The target was the DUF6950 domain-containing protein from Methylocella silvestris.

Target sequence: MTLEDYLRAAAARPFRWGECDCCLFVADWIKAVHGFDVANGWRGAYSDERGARRALVMSGGLVRLMSLRMQAHGLAPTDTPRPGDIGVVEATAGATAAIRGGRGWICKTPEGIGASPFRVIGAWSI

Starting nanobody, numbered sequentially like the target: QVQLVESGGGLVQAGGSLRLSCAASGRTSSIYSVGWFRQAQGKEREFVATIIFLAEVSYYTNSVKGRFTISRDDATNTVYLQMNSLKPEDTAIYYCAASRSYIWNNSGTPSGYDYWGQGTQVTVSS

This is the structural model for those sequences.
């Protein structure tokens, strides 16, 4: 599945916490590429923003959670992310999971899917 | 503001090719995507293709996928639509449109675009 095909499908899905949100958007892309689920145990574990934030705090924050999950699945960190790689970026509302585009970072938000030159906090090759 | 000027339209035999250009001027740094729409006589304006600048991905309506290619030249602020294997049903006025939103739930609706060109006629003879 190409990144373009994935993004088209993801844009058609409504944003829903615990089903199709900013983190699961990235996890679903990894699953499409590699077949394993880095979000195992998180799907359906929360149903709103407050629940999602609580779960992230209990996990030590998004960056730490992503680092542990990427390491557990053998996905190496990278300083030079390429299109289709993934990361954690500094969005307006805080740390957010994202997919690397050609020149920017792609996020799924309640308003939709968008791309911006967000500052990367950490990135991994997939 | 932003001005868009289409060029490259004309009359072509079925099976032929044309390349449309959409040249942007003004405050172009506020533009995140450019799309092509077309309107045949007596019909509603319909989505053809879009390119999302920062993501560097492109989307196409099904009837043109594989025949049309959208591309961008950053240096000249110009977006191109290469149209190959043209059919009489591709006959329409082609409009380029630009969006100031980095959110692109690419439903392909005209309401998602802030600036519009004047259109260029493409006529494909049988």
């Amino acid at each position: 599945m190409t990144l373009e095909d994935y993004l088209r499908a993801a844009a058609a899905r409504p944003f829903r916490w615990g089903e199709c949100d900013c983190c699961l958007f990235v996890a679903d892309w990894i699953k499409a590429v590699h077949g394993f689920d880095v979000a195992n145990g998180w799907r359906g574990a929360y149903s709103d923003e407050r629940g999602a934030r609580r779960a992230l705090v209990m996990s030590g924050g998004l960056v730490r959670l992503m680092s542990l999950r990427m390491q557990a699945h053998g996905l190496a960190p990278t300083d030079t992310p390429r299109p289709g790689d993934i990361g954690v970026v500094e969005a307006t509302a805080g740390a957010t999971a994202a997919i690397r585009g050609g020149r920017g970072w792609i996020c799924k938000t309640p308003e939709g899917i968008g791309a911006s030159p967000f500052r990367v906090i950490g990135a991994w090759s997939i | 503001q932003v001005q868009l000027v289409e060029s490259g339209g004309g009359l072509v035999q079925a099976g032929g090719s044309l390349r449309l250009s959409c040249a942007a001027s003004g405050r172009t740094s506020s533009i995140y995507s450019v799309g092509w729409f077309r309107q045949a006589q007596g019909k509603e304006r319909e989505f053809v293709a879009t390119i999302i600048f920062l993501a560097e991905v492109s989307y196409y309506t099904n009837s043109v996928k594989g025949r049309f290619t959208i591309s961008r030249d950053d240096a000249t602020n110009t977006v191109y639509l290469q149209m190959n294997s043209l059919k009489p049903e591709d006959t329409a006025i082609y409009y380029c449109a630009a969006s100031r939103s980095y959110i692109w739930n690419n439903s392909g609706t005209p309401s998602g675009y802030d600036y519009w060109g004047q259109g260029t006629q493409v006529t494909v003879s049988s």

Every structure and binding outcome here came from computational prediction, and none was measured.

In the presence of the nanobody mutations V57I+G108F, predicted binding was greatly enhanced. In CDR2, V57 had rested against target E4 and L7, whereas I57 lay against L3 and E4. In CDR3, F108 reached target R8, where glycine had made no lasting contact. Binder S58 lost its hydrogen bond to target E4, but binder Y59 and N105 gained bonds to the target backbone at E4 and A11, respectively. Fuller coverage of this helix may explain the gain, though neither mutation was tested alone. This candidate became the working design.

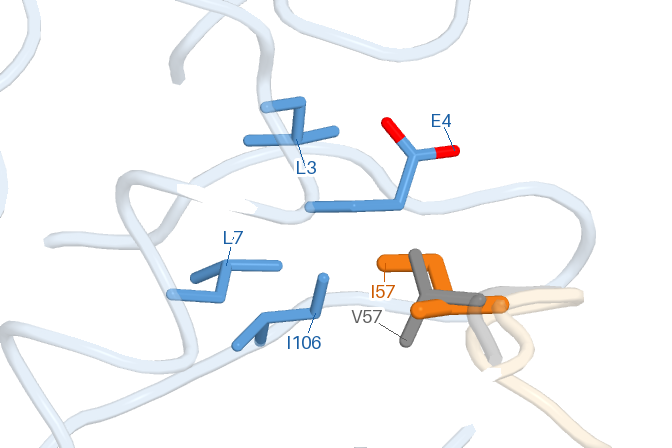
V57I beside target L3, E4, L7 and I106, with the old side chain in gray, the new one in orange and target residues in blue. The close-ups each come from a single predicted structure, whose polar contacts are dashed; only those that persist from model to model count as bonds in the text.

Predicted affinity after Y59G was sharply reduced. The CDR2 tyrosine had lain against target E4 and R8 and hydrogen-bonded to the E4 backbone. With glycine, the complex could not be modelled reliably, suggesting that the large side chain helped seat the binder on the helix. Y59 stayed.

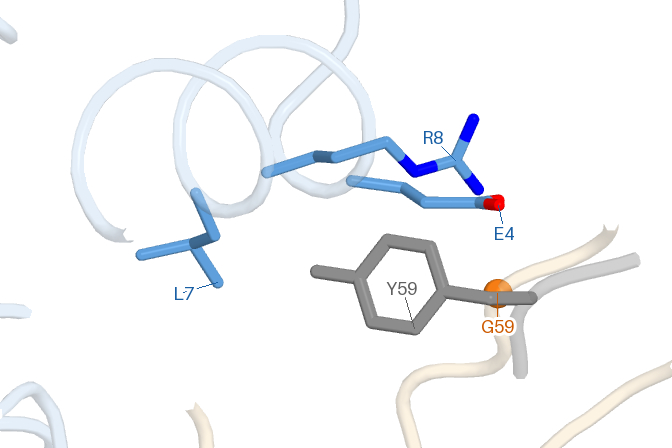
Y59G with target E4, L7 and R8.

What Y102S+S111G produced was tighter predicted binding. In the working design, binder Y102 had leaned on target G114, while S102 formed a backbone-to-backbone hydrogen bond with target A115. The smaller residue may have let CDR3 align better with that strand. Binder position 111 made no stable contact either way, but its share could not be separated. Both mutations were carried forward.

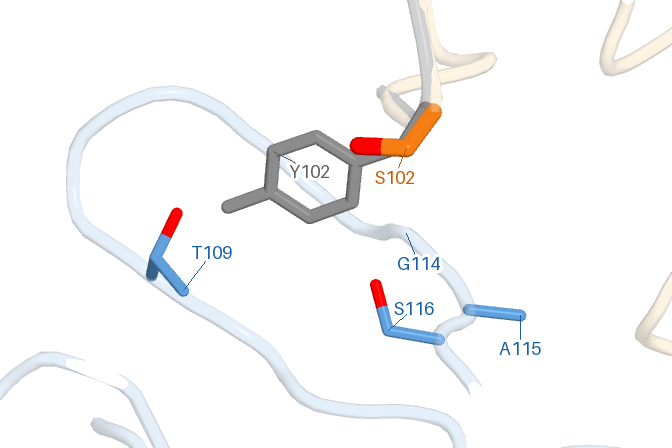
Y102S with target T109, G114, A115 and S116.

Mutant I103D showed diminished binding in the prediction. The CDR3 isoleucine had sat against target G112 and I113, which aspartate only grazed, and binder S102 and N105 lost their hydrogen bonds to the same strand. Giving up nonpolar surface and placing an acid near target E111 probably outweighed the contacts gained on the target helix. The mutation was dropped.

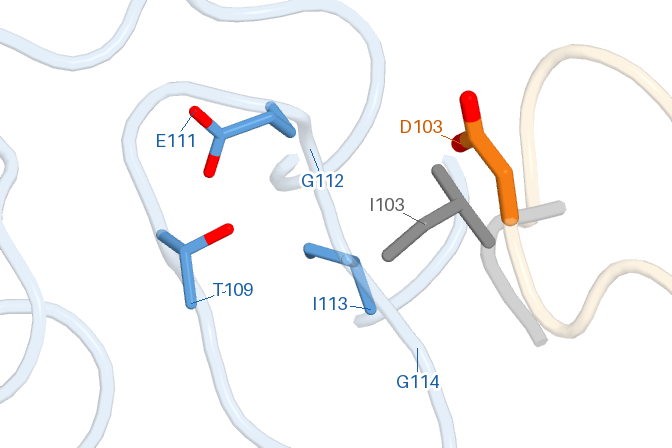
I103D with target T109 and E111 through G114.

For the I52L+S107L variant, binding was predicted to deteriorate. Neither original residue had a steady contact, and afterward binder L52 only brushed target A115 while L107 remained unengaged. Nearby, binder L54 lost its backbone hydrogen bonds to target R103 and G104. New interactions, including a backbone bond from binder A55 to target R103, apparently did not compensate. The working design was unchanged.

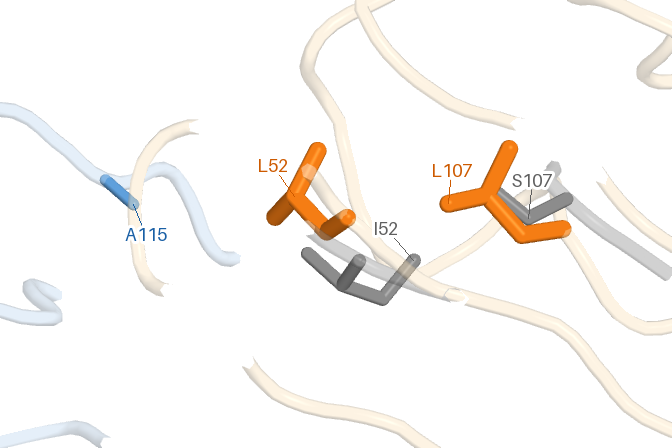
I52L+S107L with target A115.

In the presence of Y59K, modelled binding appeared greatly diminished. The tyrosine's contacts with target E4 and R8 gave way to an uncertain binding arrangement. Lysine might in principle pair with E4, but it would also bring positive charge near R8. Together with the glycine result, this suggested a need for the ring, and Y59 was kept.

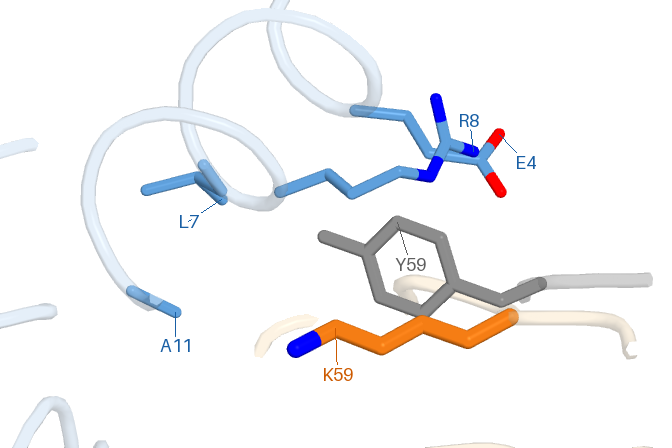
Y59K with target E4, L7, R8 and A11.

Computed affinity after A55T+E56D fell steeply. Like alanine, binder T55 bonded to the backbone of target G102 and touched I106. Binder D56 kept the salt bridge to target R103 but lost glutamate's close fit against G102 and R103. The longer acid may therefore offer more than charge, although threonine's branching could also have been costly. Neither mutation was kept.

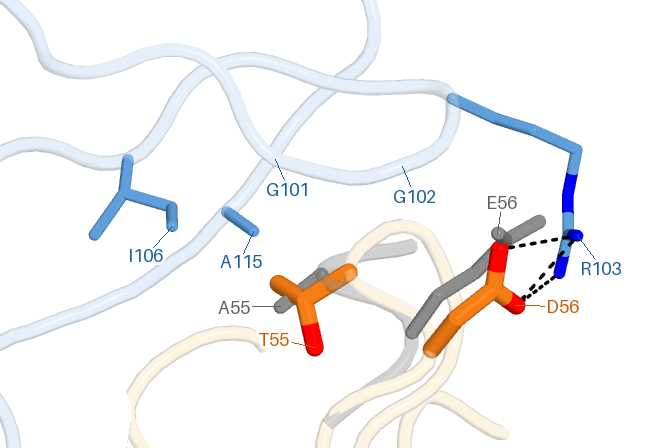
A55T+E56D with target G101, G102, R103 and I106.

What E56F+I103K produced was much weaker predicted binding. No dependable model of the complex emerged, so the new contacts were unknown. Phenylalanine could not replace the salt bridge from binder E56 to target R103, and lysine put a charge where isoleucine had covered target G112 and I113. Either could have been responsible, and both were discarded.

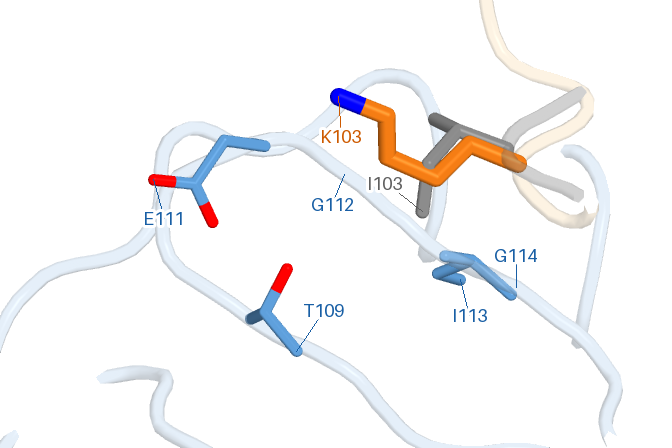
I103K with target T109 and E111 through G114.

Mutant S102Q left predicted binding essentially preserved. Glutamine retained serine's backbone hydrogen bond with target A115 and added a bond to target S116, without evident benefit. Main-chain pairing seemed to matter more here than the choice between these polar side chains. The working design kept S102.

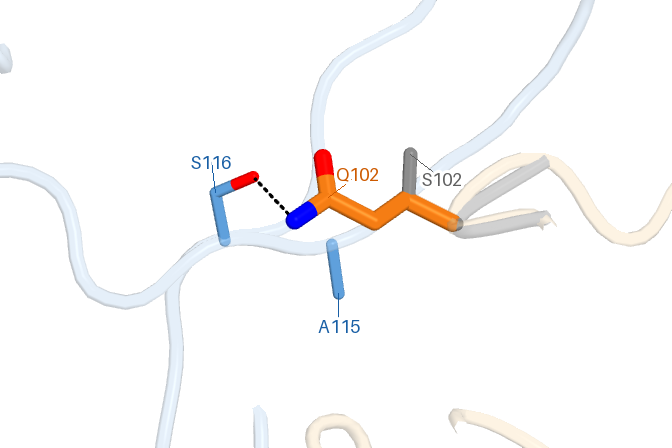
S102Q with target A115 and S116.

For the A55D+Y59F variant, binding was expected to weaken. Binder D55 kept alanine's contacts and added target G101, but placed a charge beside the target's nonpolar I106. Binder F59 lay against target E4, L7 and R8, yet lacked the hydroxyl to bond with the E4 backbone. Among other shifts, binder L54 lost its backbone bond to target G104. Either mutation could have caused the decline, and neither was adopted.

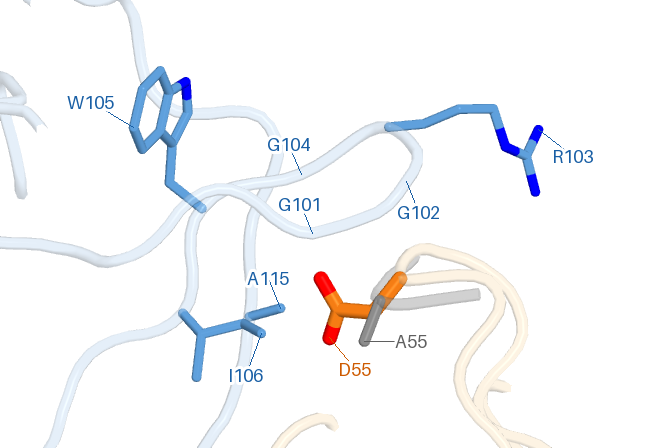
A55D with target G101 through I106 and A115.

In the presence of W104Q+F108H, predicted binding dropped markedly. Binder W104 had spanned target I106, I113, G114 and A115 and paired with the I113 backbone, while binder F108 had rested on target R8. The candidate could not be placed on the target with confidence, plausibly because smaller, more polar side chains covered these surfaces poorly. Both original residues stayed.

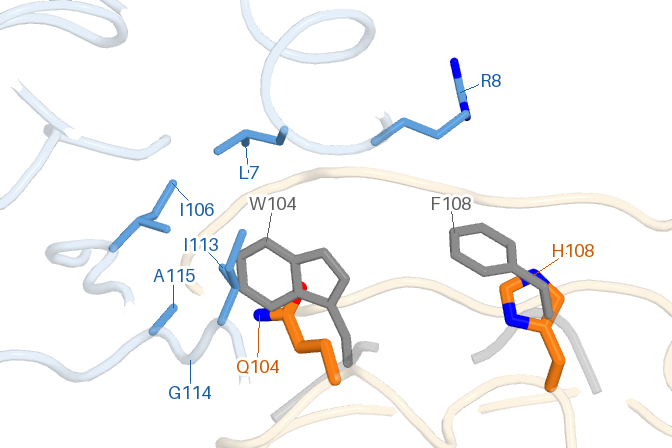
W104Q+F108H with target L7, R8, I106 and I113 through A115.

Modelled affinity after S33Y improved. Neither serine nor tyrosine at this CDR1 position touched the target consistently, and the new contact lay elsewhere, between binder I103 and target E111. Tyrosine may have supported the shape of CDR3, but the contacts did not establish a cause. S33Y joined the working design.

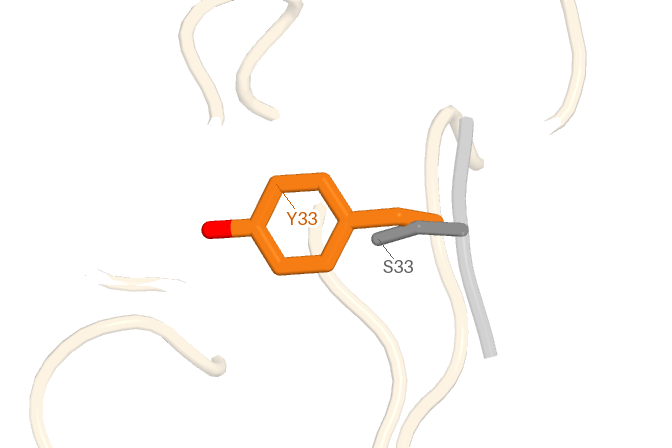
S33Y, with no target residue near enough to be drawn.

What F53W+I103W produced was far weaker computed binding. Binder W53 settled against target R103, which phenylalanine had only skimmed. Binder W103 kept isoleucine's contacts with target E111, G112 and I113 and added a hydrogen bond to T109. These contacts did not explain the loss, though the extra bulk might have strained the loops. The candidate was set aside.

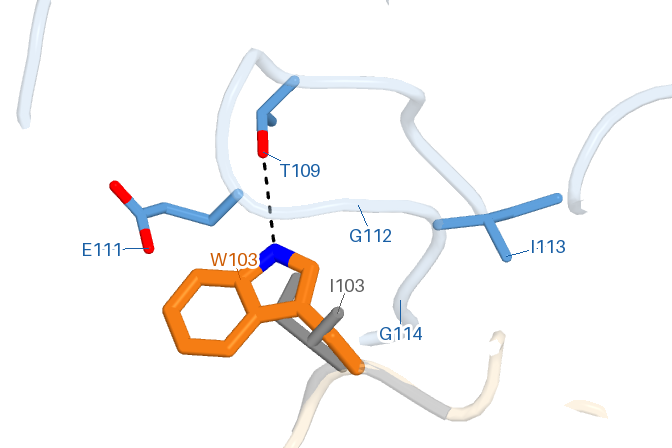
I103W with target T109 and E111 through G114.

Mutant S102F+N105L had severely diminished predicted binding. Binder F102 touched target G114 but lacked serine's backbone bond with A115, much as tyrosine had just before its replacement. Binder L105 still met target A11 but lost asparagine's contact with G112 and its hydrogen bonds to the A11 and I113 backbones. CDR3 probably lost anchoring on both sides of its W104, and the pair was not retained.

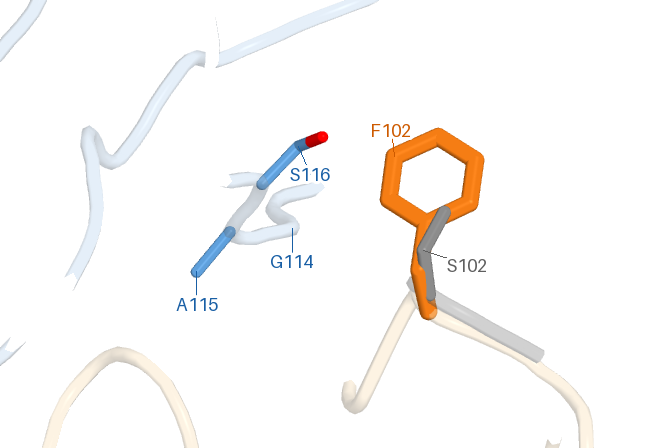
S102F with target G114, A115 and S116.

For the S29F+N105S variant, binding was predicted to remain about the same. Binder position 29 stayed clear of steady contact. Binder S105 gave up asparagine's hydrogen bond to target A11 but still touched that residue and bonded to the backbone of target I113. A small polar residue able to hold the strand thus seemed sufficient. Neither mutation was carried forward.

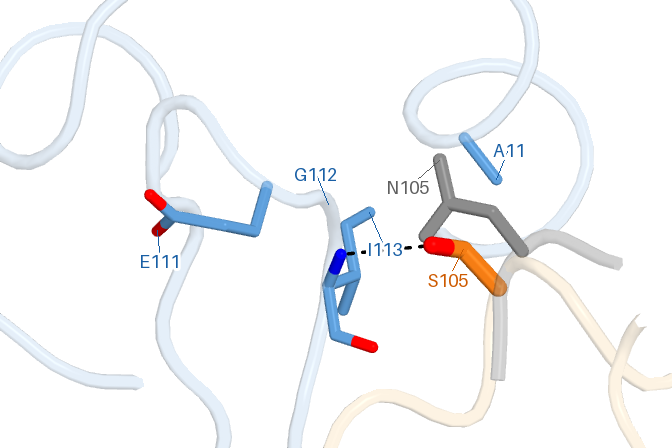
N105S with target A11, E111, G112 and I113.

In the presence of S30D+S99G, modelled binding appeared unaffected. Neither position, in CDR1 and CDR3 respectively, engaged the target steadily before or after. Binder I57 gained a contact with target L7 to no clear advantage, and the working design stood.

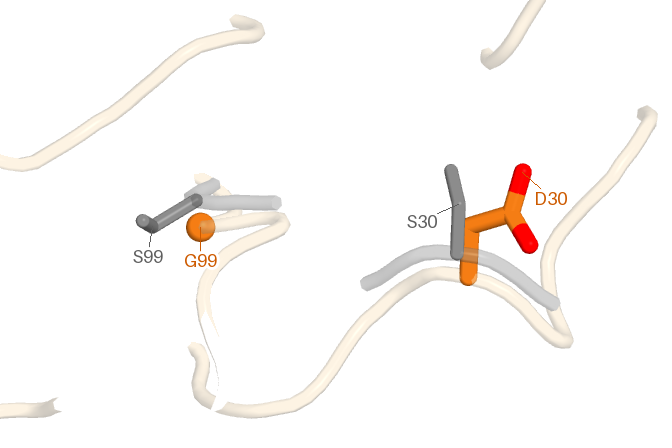
S30D+S99G, with no target residue close enough to show.

Predicted affinity after S29F+R100D was essentially unchanged. Neither the old nor the new residues had a persistent target contact, which may be why even a charge reversal was tolerated. Binder L54 picked up a contact with target R103, but the mutations were not adopted.

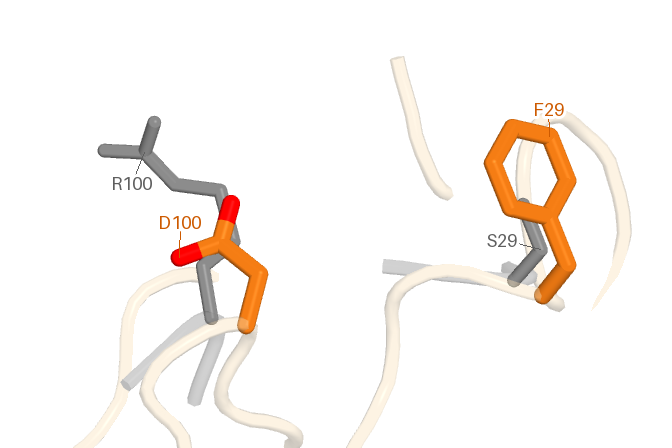
S29F+R100D, with no target residue within drawing distance.

The best design overall carried S33Y+V57I+Y102S+G108F+S111G. It was predicted to bind far better than the starting nanobody, with a confidently modelled interface.

Final sequence: QVQLVESGGGLVQAGGSLRLSCAASGRTSSIYYVGWFRQAQGKEREFVATIIFLAEISYYTNSVKGRFTISRDDATNTVYLQMNSLKPEDTAIYYCAASRSSIWNNSFTPGGYDYWGQGTQVTVSS

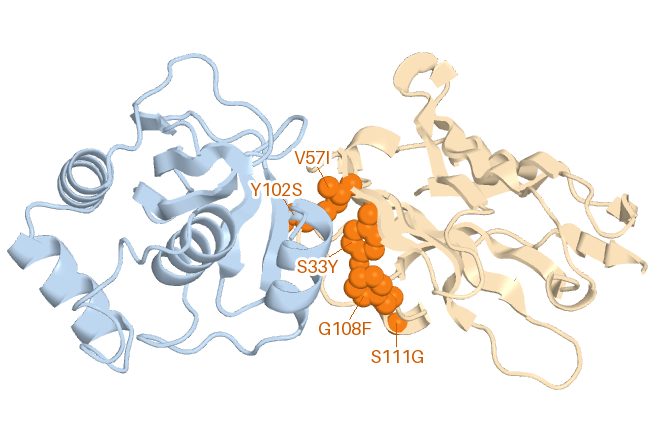
The final complex, with the target in pale blue, the binder in pale orange and side chains that differ from the start as orange spheres.

The predictions favored a binder that paired with the target's backbone and covered its helix. Along target G112 to A115, the preferred CDR3 had serine or glutamine at 102, nonpolar isoleucine at 103, tryptophan at 104, and a small hydrogen-bonding residue, asparagine or serine, at 105. At the target's G102 to G104 loop, they favored backbone bonds from binder L54 and a small A55, with binder E56 and framework D74 supplying acids for target R103. Against target E4 and R8, they favored nonpolar I57 and aromatic Y59 and F108 on the binder, while its Y33 helped without direct contact.

The clearest things to avoid in the binder were glycine or lysine at 59 and aspartate at 103. With less certainty, because the mutations came in pairs, the predictions also disfavored lysine or tryptophan at 103, enlarging A55, replacing E56, making W104 and F108 more polar, and large nonpolar residues at 102 and 105. Added contacts alone were no guarantee of better predicted binding.